# An antibody against the DUF2442 domain: reading the interface

An aspartate on one of the target's β-strands draws in both antibody chains, meeting a histidine from the heavy chain and a lysine and an arginine from the light. The target is a DUF2442 domain-containing protein from Thiodictyon, and the binder is an antibody Fv. Every structure and binding outcome here comes from computation, not measurement.

Target sequence: MTGSVKGKAVHFDDRFLHVELEDGRIISTPMLWYTDLQSATMRELKNCVFICHGTGIEWPDLDYHLSIESMLAFHSERQAA

Starting heavy and light variable domains: VH: QVQLQQSGPELVRPGASVKMSCKASGYDFTVPNMHWVKQRPGQALEWIGMIKPRTGTATLNQKFRGKATLNVDKSSNTAYMQLSSLTSEDSAVYYCARFRKSQGYWGQGTTLTVSS VL: DIQMTQSPASLSASVGETVTITCRASENHFSIYTWYQQKQGKSPQLLVYNERNSQEGVPSRFSGSGSGTQFSLKINSLQPEDFGGYFCQHKAQDWRTFGGGTKLEVK

A model of the two together, with the target as the first chain:
Amino acid sequence: MTGSVKGKAVHFDDRFLHVELEDGRIISTPMLWYTDLQSATMRELKNCVFICHGTGIEWPDLDYHLSIESMLAFHSERQAA
Amino acid sequence: QVQLQQSGPELVRPGASVKMSCKASGYDFTVPNMHWVKQRPGQALEWIGMIKPRTGTATLNQKFRGKATLNVDKSSNTAYMQLSSLTSEDSAVYYCARFRKSQGYWGQGTTLTVSS
Amino acid sequence: DIQMTQSPASLSASVGETVTITCRASENHFSIYTWYQQKQGKSPQLLVYNERNSQEGVPSRFSGSGSGTQFSLKINSLQPEDFGGYFCQHKAQDWRTFGGGTKLEVK
Repeated sequence: MTGSVKGKAVHFDDRFLHVELEDGRIISTPMLWYTDLQSATMRELKNCVFICHGTGIEWPDLDYHLSIESMLAFHSERQAA
Repeated sequence: QVQLQQSGPELVRPGASVKMSCKASGYDFTVPNMHWVKQRPGQALEWIGMIKPRTGTATLNQKFRGKATLNVDKSSNTAYMQLSSLTSEDSAVYYCARFRKSQGYWGQGTTLTVSS
Repeated sequence: DIQMTQSPASLSASVGETVTITCRASENHFSIYTWYQQKQGKSPQLLVYNERNSQEGVPSRFSGSGSGTQFSLKINSLQPEDFGGYFCQHKAQDWRTFGGGTKLEVK
């Protein structure tokens, strides 16, 4: 029984981080929220892997990780104001 | 092939300052963050803080604000930690460490003895 | 500020026994947990990262498990070389927090 949000693919550009979910949805959050990612090279950004059974993303070269669920909560809280 | 070589043991008097080093090799020094960890004899590891080598920006555990100062020299691939106003509570082994998904790389440790 | 409670602090066991060491975080956060072994006078060595992914070269008798605020390291069929110190580490973005440690001694 899973209520977890699982990622399938990670994409990014200079404006957004995009995470494609296994259920077909795409979560997009501004790249400017992630200062550790913005200072990285494209090679470092592309070197990312899913962790925690697909519910998190890790960038090993950056010693940085992100909960996919936090993208929803963070985005929702900022917009709900 | 990743190696973190720390400076040798230090014996200092109370009230003094000490600066220790951690030289990195075998990887791009500017990419992973460098962490510092304290371990007193028979005690747990204690996270001091980390520094981002690319920007020189440091984040410190509140317990070490005013005690520890972190710096890097990108030209020599070396991280530095300075400890000030030393007391006997600062006597410990200090590690530099670089964390990565499948591997944790630690220096060999620098022993600091603060003795009157 | 997340606090880590590791138990037991000390454990005596015989070769061939199975032991479990537990860490609990003070808050229910998205959690990246790591286990280290530390022999006296040596730097820590990684055993398990992300609560269940063993480091390459680590014997299969070491396994991690858990979720939420609680996670465990299990060592099946202890060998003589397994005695020593064990620490959990919680990783949250820039921060690291260590458990208090477990000293595993031969009975």

Numbering runs sequentially along each chain rather than following an antibody scheme. Binder residues are labelled heavy or light, and all others belong to the target.

The aspartate is Asp63, and its partners are heavy His35, light Lys91 and light Arg96. Heavy Lys52 pairs with Asp36 and heavy Arg54 with Glu44, while light Phe30 and light Ile32 lie against the strands around His65. Each variant is made from the baseline, the best design so far, and compared with it.

## Around Asp63 and His65

Once light Q93W is introduced, the predicted interaction weakens. Light Gln93, in CDR-L3, only grazes Asp63, Tyr64 and His65. The tryptophan cannot be placed reliably, so excess bulk is a possible cause but not a demonstrated one.

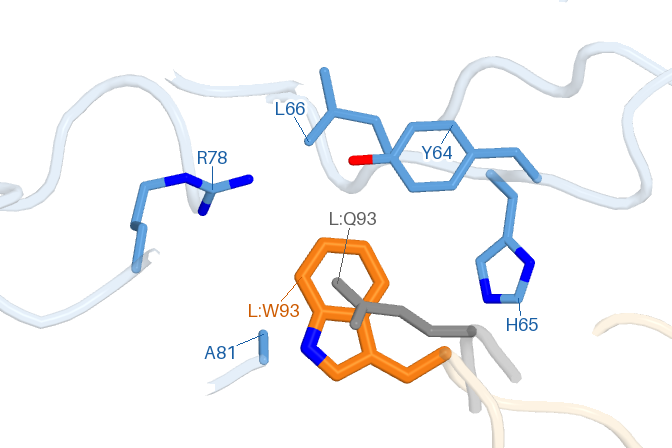
Light Q93W near target Tyr64, His65 and Leu66, with the old side chain in gray, the new one in orange and target residues in blue. In every panel, a dashed line is a polar contact in that particular model; a bond that most other predictions lack is treated as absent in the text.

In the heavy N33M variant, the modelled bond with the target is about as strong as in the baseline. Heavy Asn33, in CDR-H1, brushes Leu62 and Asp63. Methionine settles against both, and light Gln93 gains a hydrogen bond to Tyr64. The added contact brings no clear benefit, and the asparagine stays.

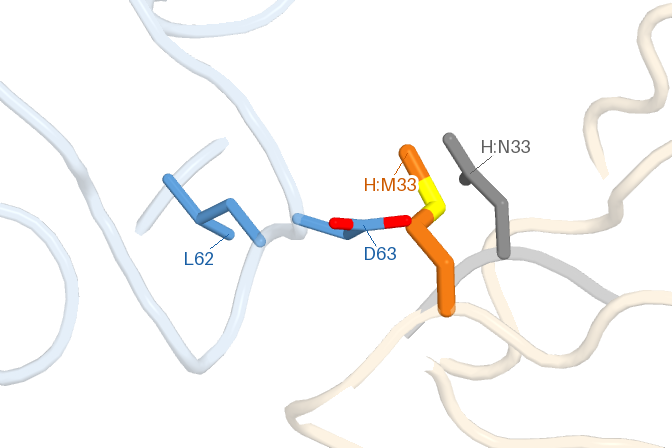
Heavy N33M with target Leu62 and Asp63.

With heavy F99L, the binder is expected to bind much as before. Heavy Phe99, in CDR-H3, has only marginal contact with Asp63, and the position of the leucine is uncertain. The ring seems to contribute little directly, and the baseline stands.

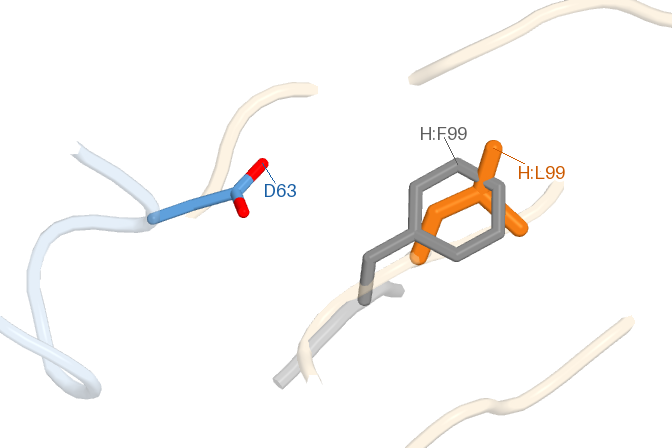
Heavy F99L beside target Asp63.

Once heavy R98K + light A92G is introduced, the computed interaction strengthens. Heavy position 98, at the base of CDR-H3, makes no lasting target contact with either side chain. Light position 92 skims His65 before and after, while light Lys91 loses its packing against that histidine. These contacts do not explain the gain, and neither mutation can be credited alone. Both enter the baseline.

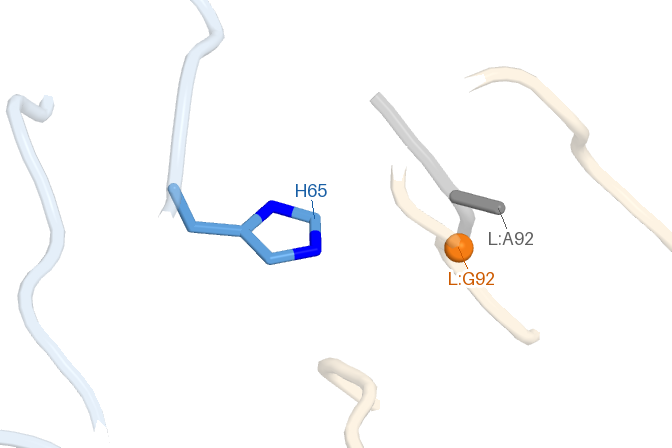
Light A92G beside target His65.

## CDR-H1 and CDR-L1

In the heavy P32G variant, the predicted bond is far stronger than in the baseline. Proline and glycine both make only glancing contact with Asp61, Leu62 and Asp63. The differences lie nearby, where heavy Val31 regains its packing against Asp61 and heavy Arg54 its salt bridge to Glu44, both seen in the starting model. Removing proline's ring frees the backbone and supplies an amide hydrogen, which may help CDR-H1 settle. The glycine is carried forward.

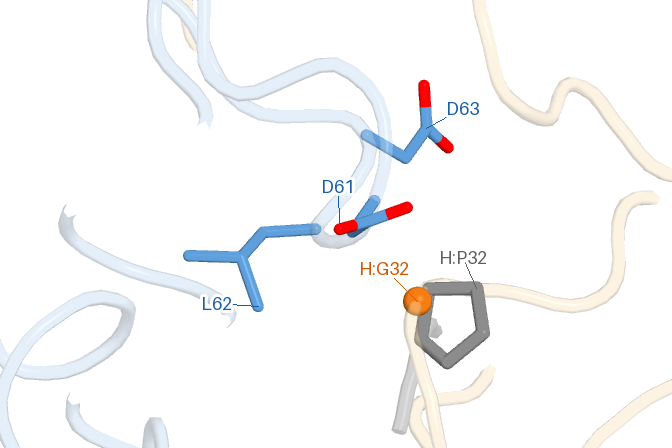
Heavy P32G with target Asp61, Leu62 and Asp63.

With light F30P, the binder is predicted to bind less avidly. Light Phe30 spreads across Ile51, Cys52, Thr55, Gly56, His65, Leu66 and Ser67, of which proline keeps only Cys52 and Ser67. Light Ile32 gains contact with Glu58 and light Lys91 with Asp63, but heavy Val31 leaves Glu44 and the hydrogen bond from light Gln93 to Tyr64 disappears. Proline is probably too compact to cover this patch, so phenylalanine stays.

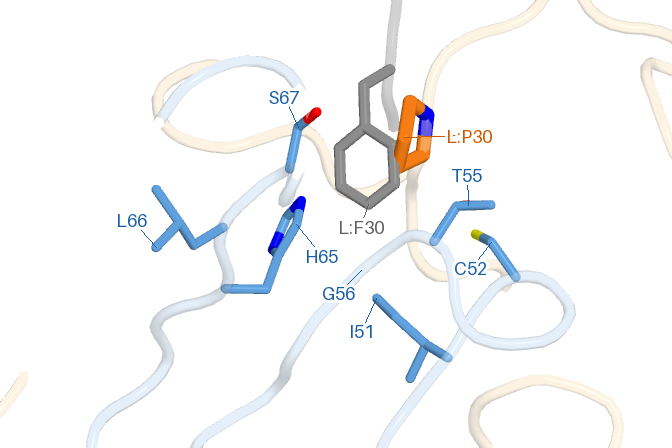
Light F30P against target Ile51, Cys52, Gly56, His65 and Ser67.

Once heavy V31S is introduced, the modelled interaction strengthens. Heavy Val31 rests against Glu44 and Asp61, whereas serine hardly reaches them, and heavy Arg100 now forms a salt bridge with Asp61. A small polar residue plausibly suits these carboxylates better than a hydrophobic one, and may leave room for the arginine. The serine joins the baseline.

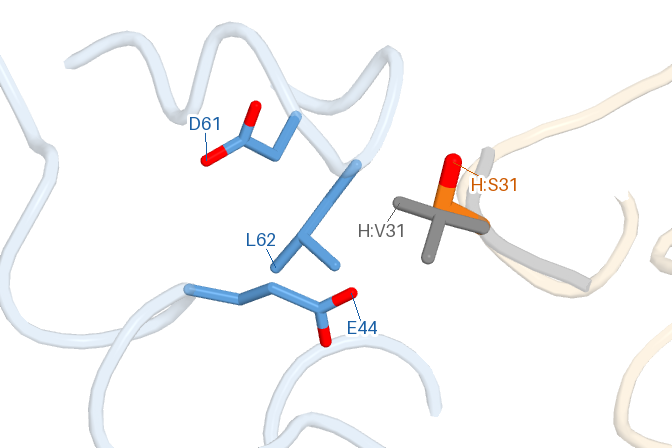
Heavy V31S with target Glu44, Asp61 and Leu62.

## CDR-H2 and the light-chain contacts

In the heavy R54Y variant, the computed bond is far weaker than in the baseline. Heavy Arg54, in CDR-H2, lies along Ser39, hydrogen-bonds to its backbone and forms a salt bridge with Glu44. Tyrosine retains only the packing against Ser39. A neutral ring apparently cannot replace a charged hydrogen-bond donor here, and the variant is dropped.

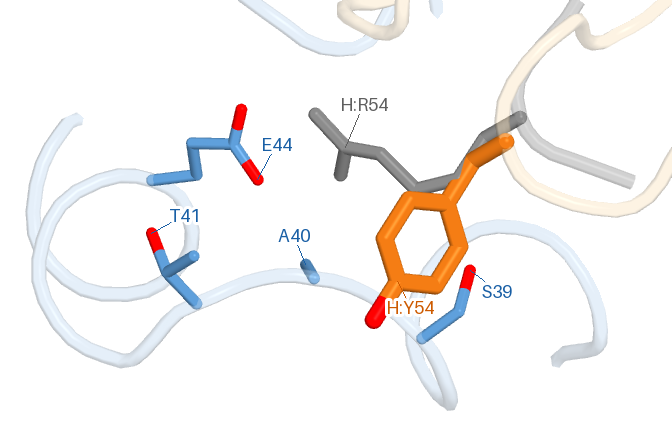
Heavy R54Y near target Ser39, Ala40, Thr41 and Glu44.

With heavy R54T + light F30L, the binder is expected to bind far less avidly. Threonine touches Ser39 but loses the arginine's polar bonds. Leucine keeps part of the phenylalanine's footprint but gives up Ile51 and His65. Light Lys91 also stops packing against His65, while heavy Ser31 gains a hydrogen bond to Glu44. Either mutation could account for the decline, and neither is kept.

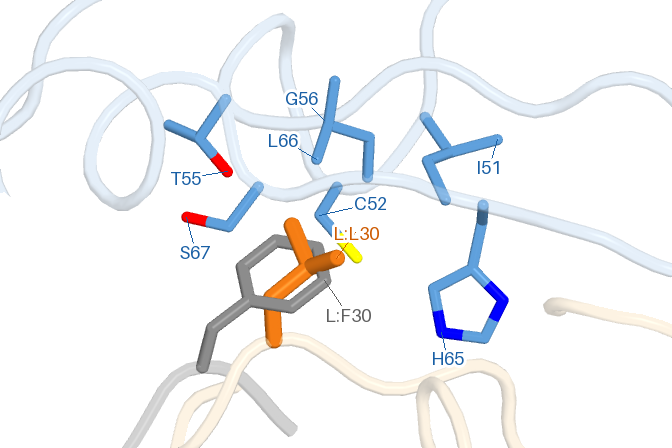
Light F30L with target Ile51, Cys52, Gly56, His65 and Ser67.

Once heavy T55R + light Q93E is introduced, the predicted interaction persists essentially unaltered. Heavy Thr55 grazes Ser39, and arginine merely adds a brush with Thr35, finding no acidic partner. Light Gln93 lies against Tyr64 and hydrogen-bonds to it, whereas glutamate sits loosely by Tyr64, His65, Leu66 and Arg78. Heavy Asn33 gains a hydrogen bond to the Asp63 backbone. The baseline stands, although the pair could conceal opposing effects.

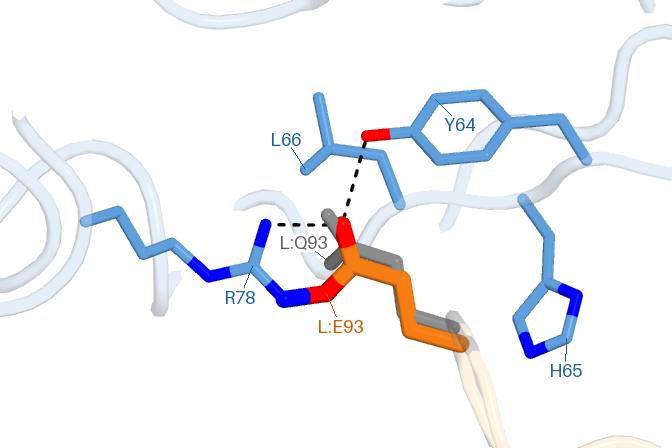
Light Q93E with target Tyr64, His65, Leu66 and Arg78.

In the light I32F + light K91V variant, the modelled bond is far weaker than in the baseline. At light position 32, phenylalanine extends isoleucine's contact with Ile51 and His65 to Cys52, Gly56, Leu66 and Ser67. At light position 91, valine still touches His65, but the salt bridge to Asp63 goes, as does the hydrogen bond from the lysine's backbone to His65.

The heavy chain changes too: heavy Arg54 loses its packing against Ser39, and heavy Lys101 loses both a backbone hydrogen bond with Pro60 and a salt bridge with Asp61. The missing charge and a shift caused by the larger ring are both plausible causes, which this pair cannot separate. Neither mutation is retained.

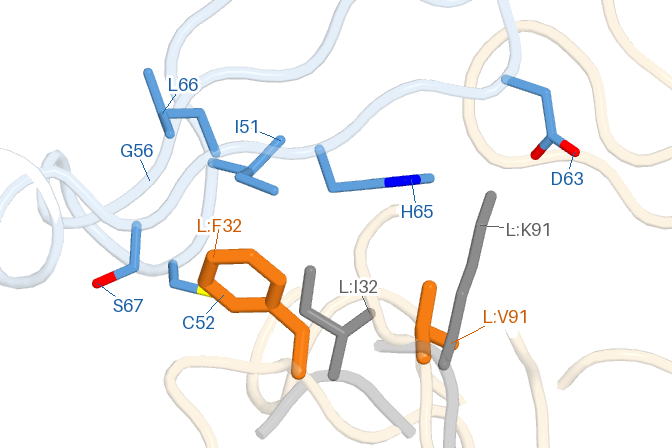
Light I32F + light K91V with target Ile51, Cys52, Asp63, His65 and Ser67.

With light Q93E alone, the binder is predicted to bind about as before. Glutamate again exchanges the Tyr64 hydrogen bond and packing for loose contacts, forming no salt bridge with Arg78. That hydrogen bond therefore looks dispensable, and heavy T55R was probably close to neutral as well. Glutamine stays.

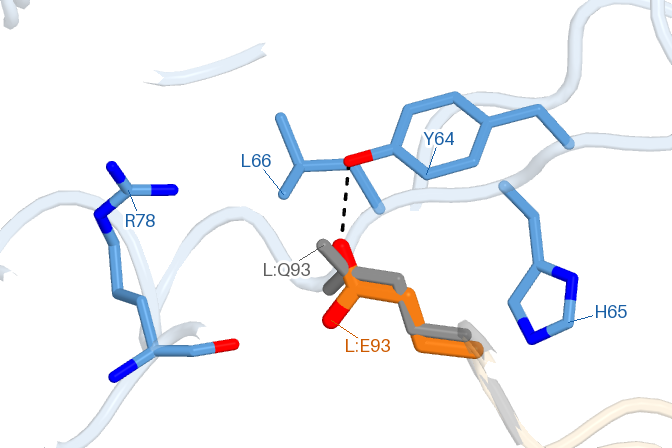
Light Q93E beside target Tyr64, His65, Leu66 and Arg78.

## The heavy-chain loops and the acidic surface

Once heavy G32Y is introduced, the computed interaction weakens sharply. In the current baseline, heavy Gly32 forms a backbone-to-backbone hydrogen bond with Asp61. Tyrosine has no dependable placement, so its contacts cannot be read. Since glycine outperforms both proline and tyrosine, this position probably needs a close approach or an unusually free backbone. Glycine remains.

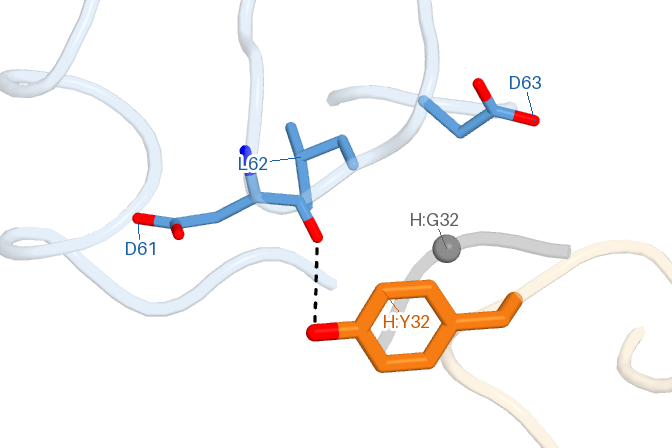
Heavy G32Y near target Asp61, Leu62 and Asp63.

In the heavy N33D variant, the predicted bond is far weaker than in the baseline. Heavy Asn33 now rests against Asp63 and hydrogen-bonds to it. Aspartate loses both interactions and brings a negative charge close to Asp36. Heavy His35 also loses its hydrogen bond to Asp63, although heavy Ser31 gains one to Glu44. Neutral methionine was tolerated on an earlier baseline, which points to charge repulsion as the likely problem. The asparagine is kept.

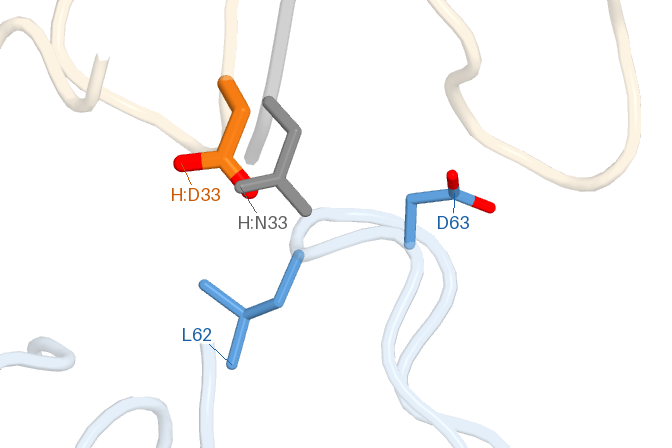
Heavy N33D with target Leu62 and Asp63.

With heavy R54E, the binder is expected to bind far less avidly. Glutamate preserves the packing against Ser39, but it cannot donate a hydrogen bond to that backbone or pair with Glu44. A new hydrogen bond from heavy Ser31 to Glu44 evidently fails to compensate, and the mutation is discarded.

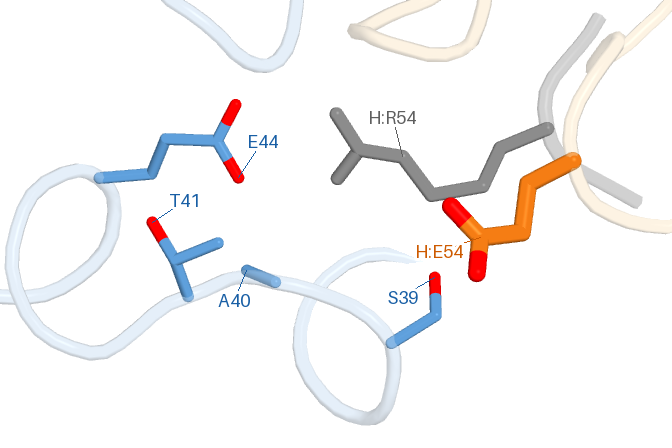
Heavy R54E near target Ser39 and Glu44.

Once heavy R54L is introduced, the modelled interaction weakens. Leucine likewise keeps only the packing against Ser39, while heavy Ser31 gains a hydrogen bond to the Asp61 backbone. The contacts do not clearly explain why the loss is milder than with tyrosine or glutamate. Every replacement tried forfeits the same polar bonds, suggesting that these give arginine its value, and the baseline stands.

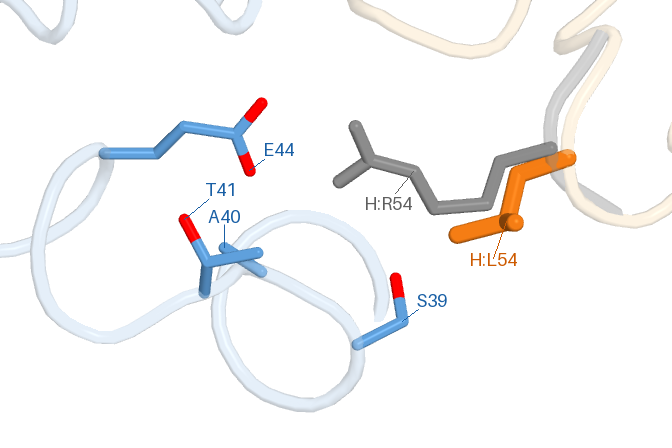
Heavy R54L near target Ser39 and Glu44.

In the heavy F99Y variant, the computed bond is about as strong as in the baseline. Tyrosine adds a faint contact with Pro60 to the faint one with Asp63, and its hydroxyl finds no hydrogen-bond partner on the target. As with leucine, the position appears permissive, and phenylalanine stays.

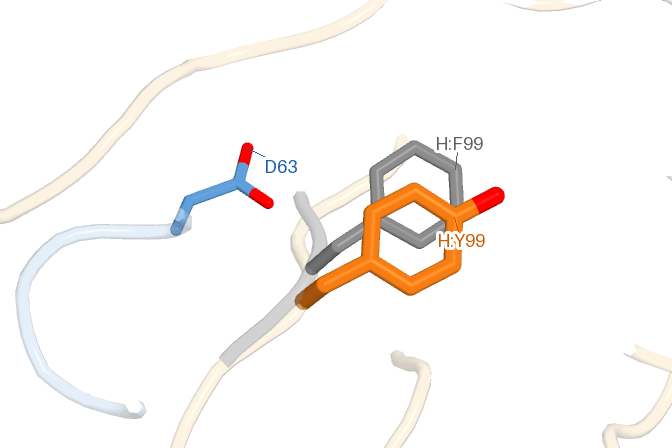
Heavy F99Y beside target Asp63.

## The interface as a whole

The best design carries heavy V31S + heavy P32G + heavy R98K + light A92G. It is predicted to bind far better than the starting antibody, with moderate confidence in the modelled interface.

Final heavy and light variable domains: VH: QVQLQQSGPELVRPGASVKMSCKASGYDFTSGNMHWVKQRPGQALEWIGMIKPRTGTATLNQKFRGKATLNVDKSSNTAYMQLSSLTSEDSAVYYCAKFRKSQGYWGQGTTLTVSS VL: DIQMTQSPASLSASVGETVTITCRASENHFSIYTWYQQKQGKSPQLLVYNERNSQEGVPSRFSGSGSGTQFSLKINSLQPEDFGGYFCQHKGQDWRTFGGGTKLEVK

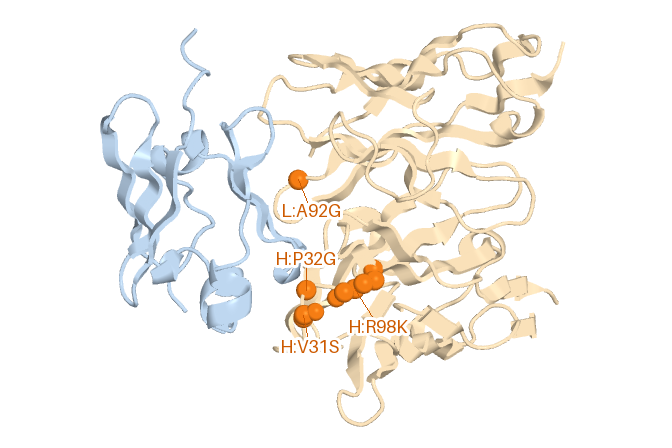
The whole final complex, with the target in pale blue, the binder in pale orange and side chains that differ from the start as orange spheres.

The predictions favor positive charges and hydrogen-bond donors facing the target's acidic residues. Heavy Arg54, which bridges Glu44 and the Ser39 backbone, is the best-supported example. In the final model, Asp63 is held by light Lys91, light Arg96, heavy Asn33 and heavy His35. Asp61 pairs with heavy Arg100 and heavy Lys101, and Asp36 with heavy Lys52. Light Tyr49 and light Glu51 add hydrogen bonds to Glu58 and His53. Most of these residues were never mutated alone, so their roles are inferred from the structure.

The predictions also favor small residues where CDR-H1 approaches Asp61, namely serine at heavy 31 and glycine at heavy 32. The strand patch around Ile51 and His65 appears to suit a broad aromatic ring at light 30, with light Ile32 alongside. Heavy 99 tolerates leucine or tyrosine, and light 93 tolerates glutamate.

The changes to avoid, on this computed evidence, are an acid at heavy 33, any loss of arginine at heavy 54, proline or tyrosine at heavy 32, proline at light 30, tryptophan at light 93, and the combination of light I32F + light K91V.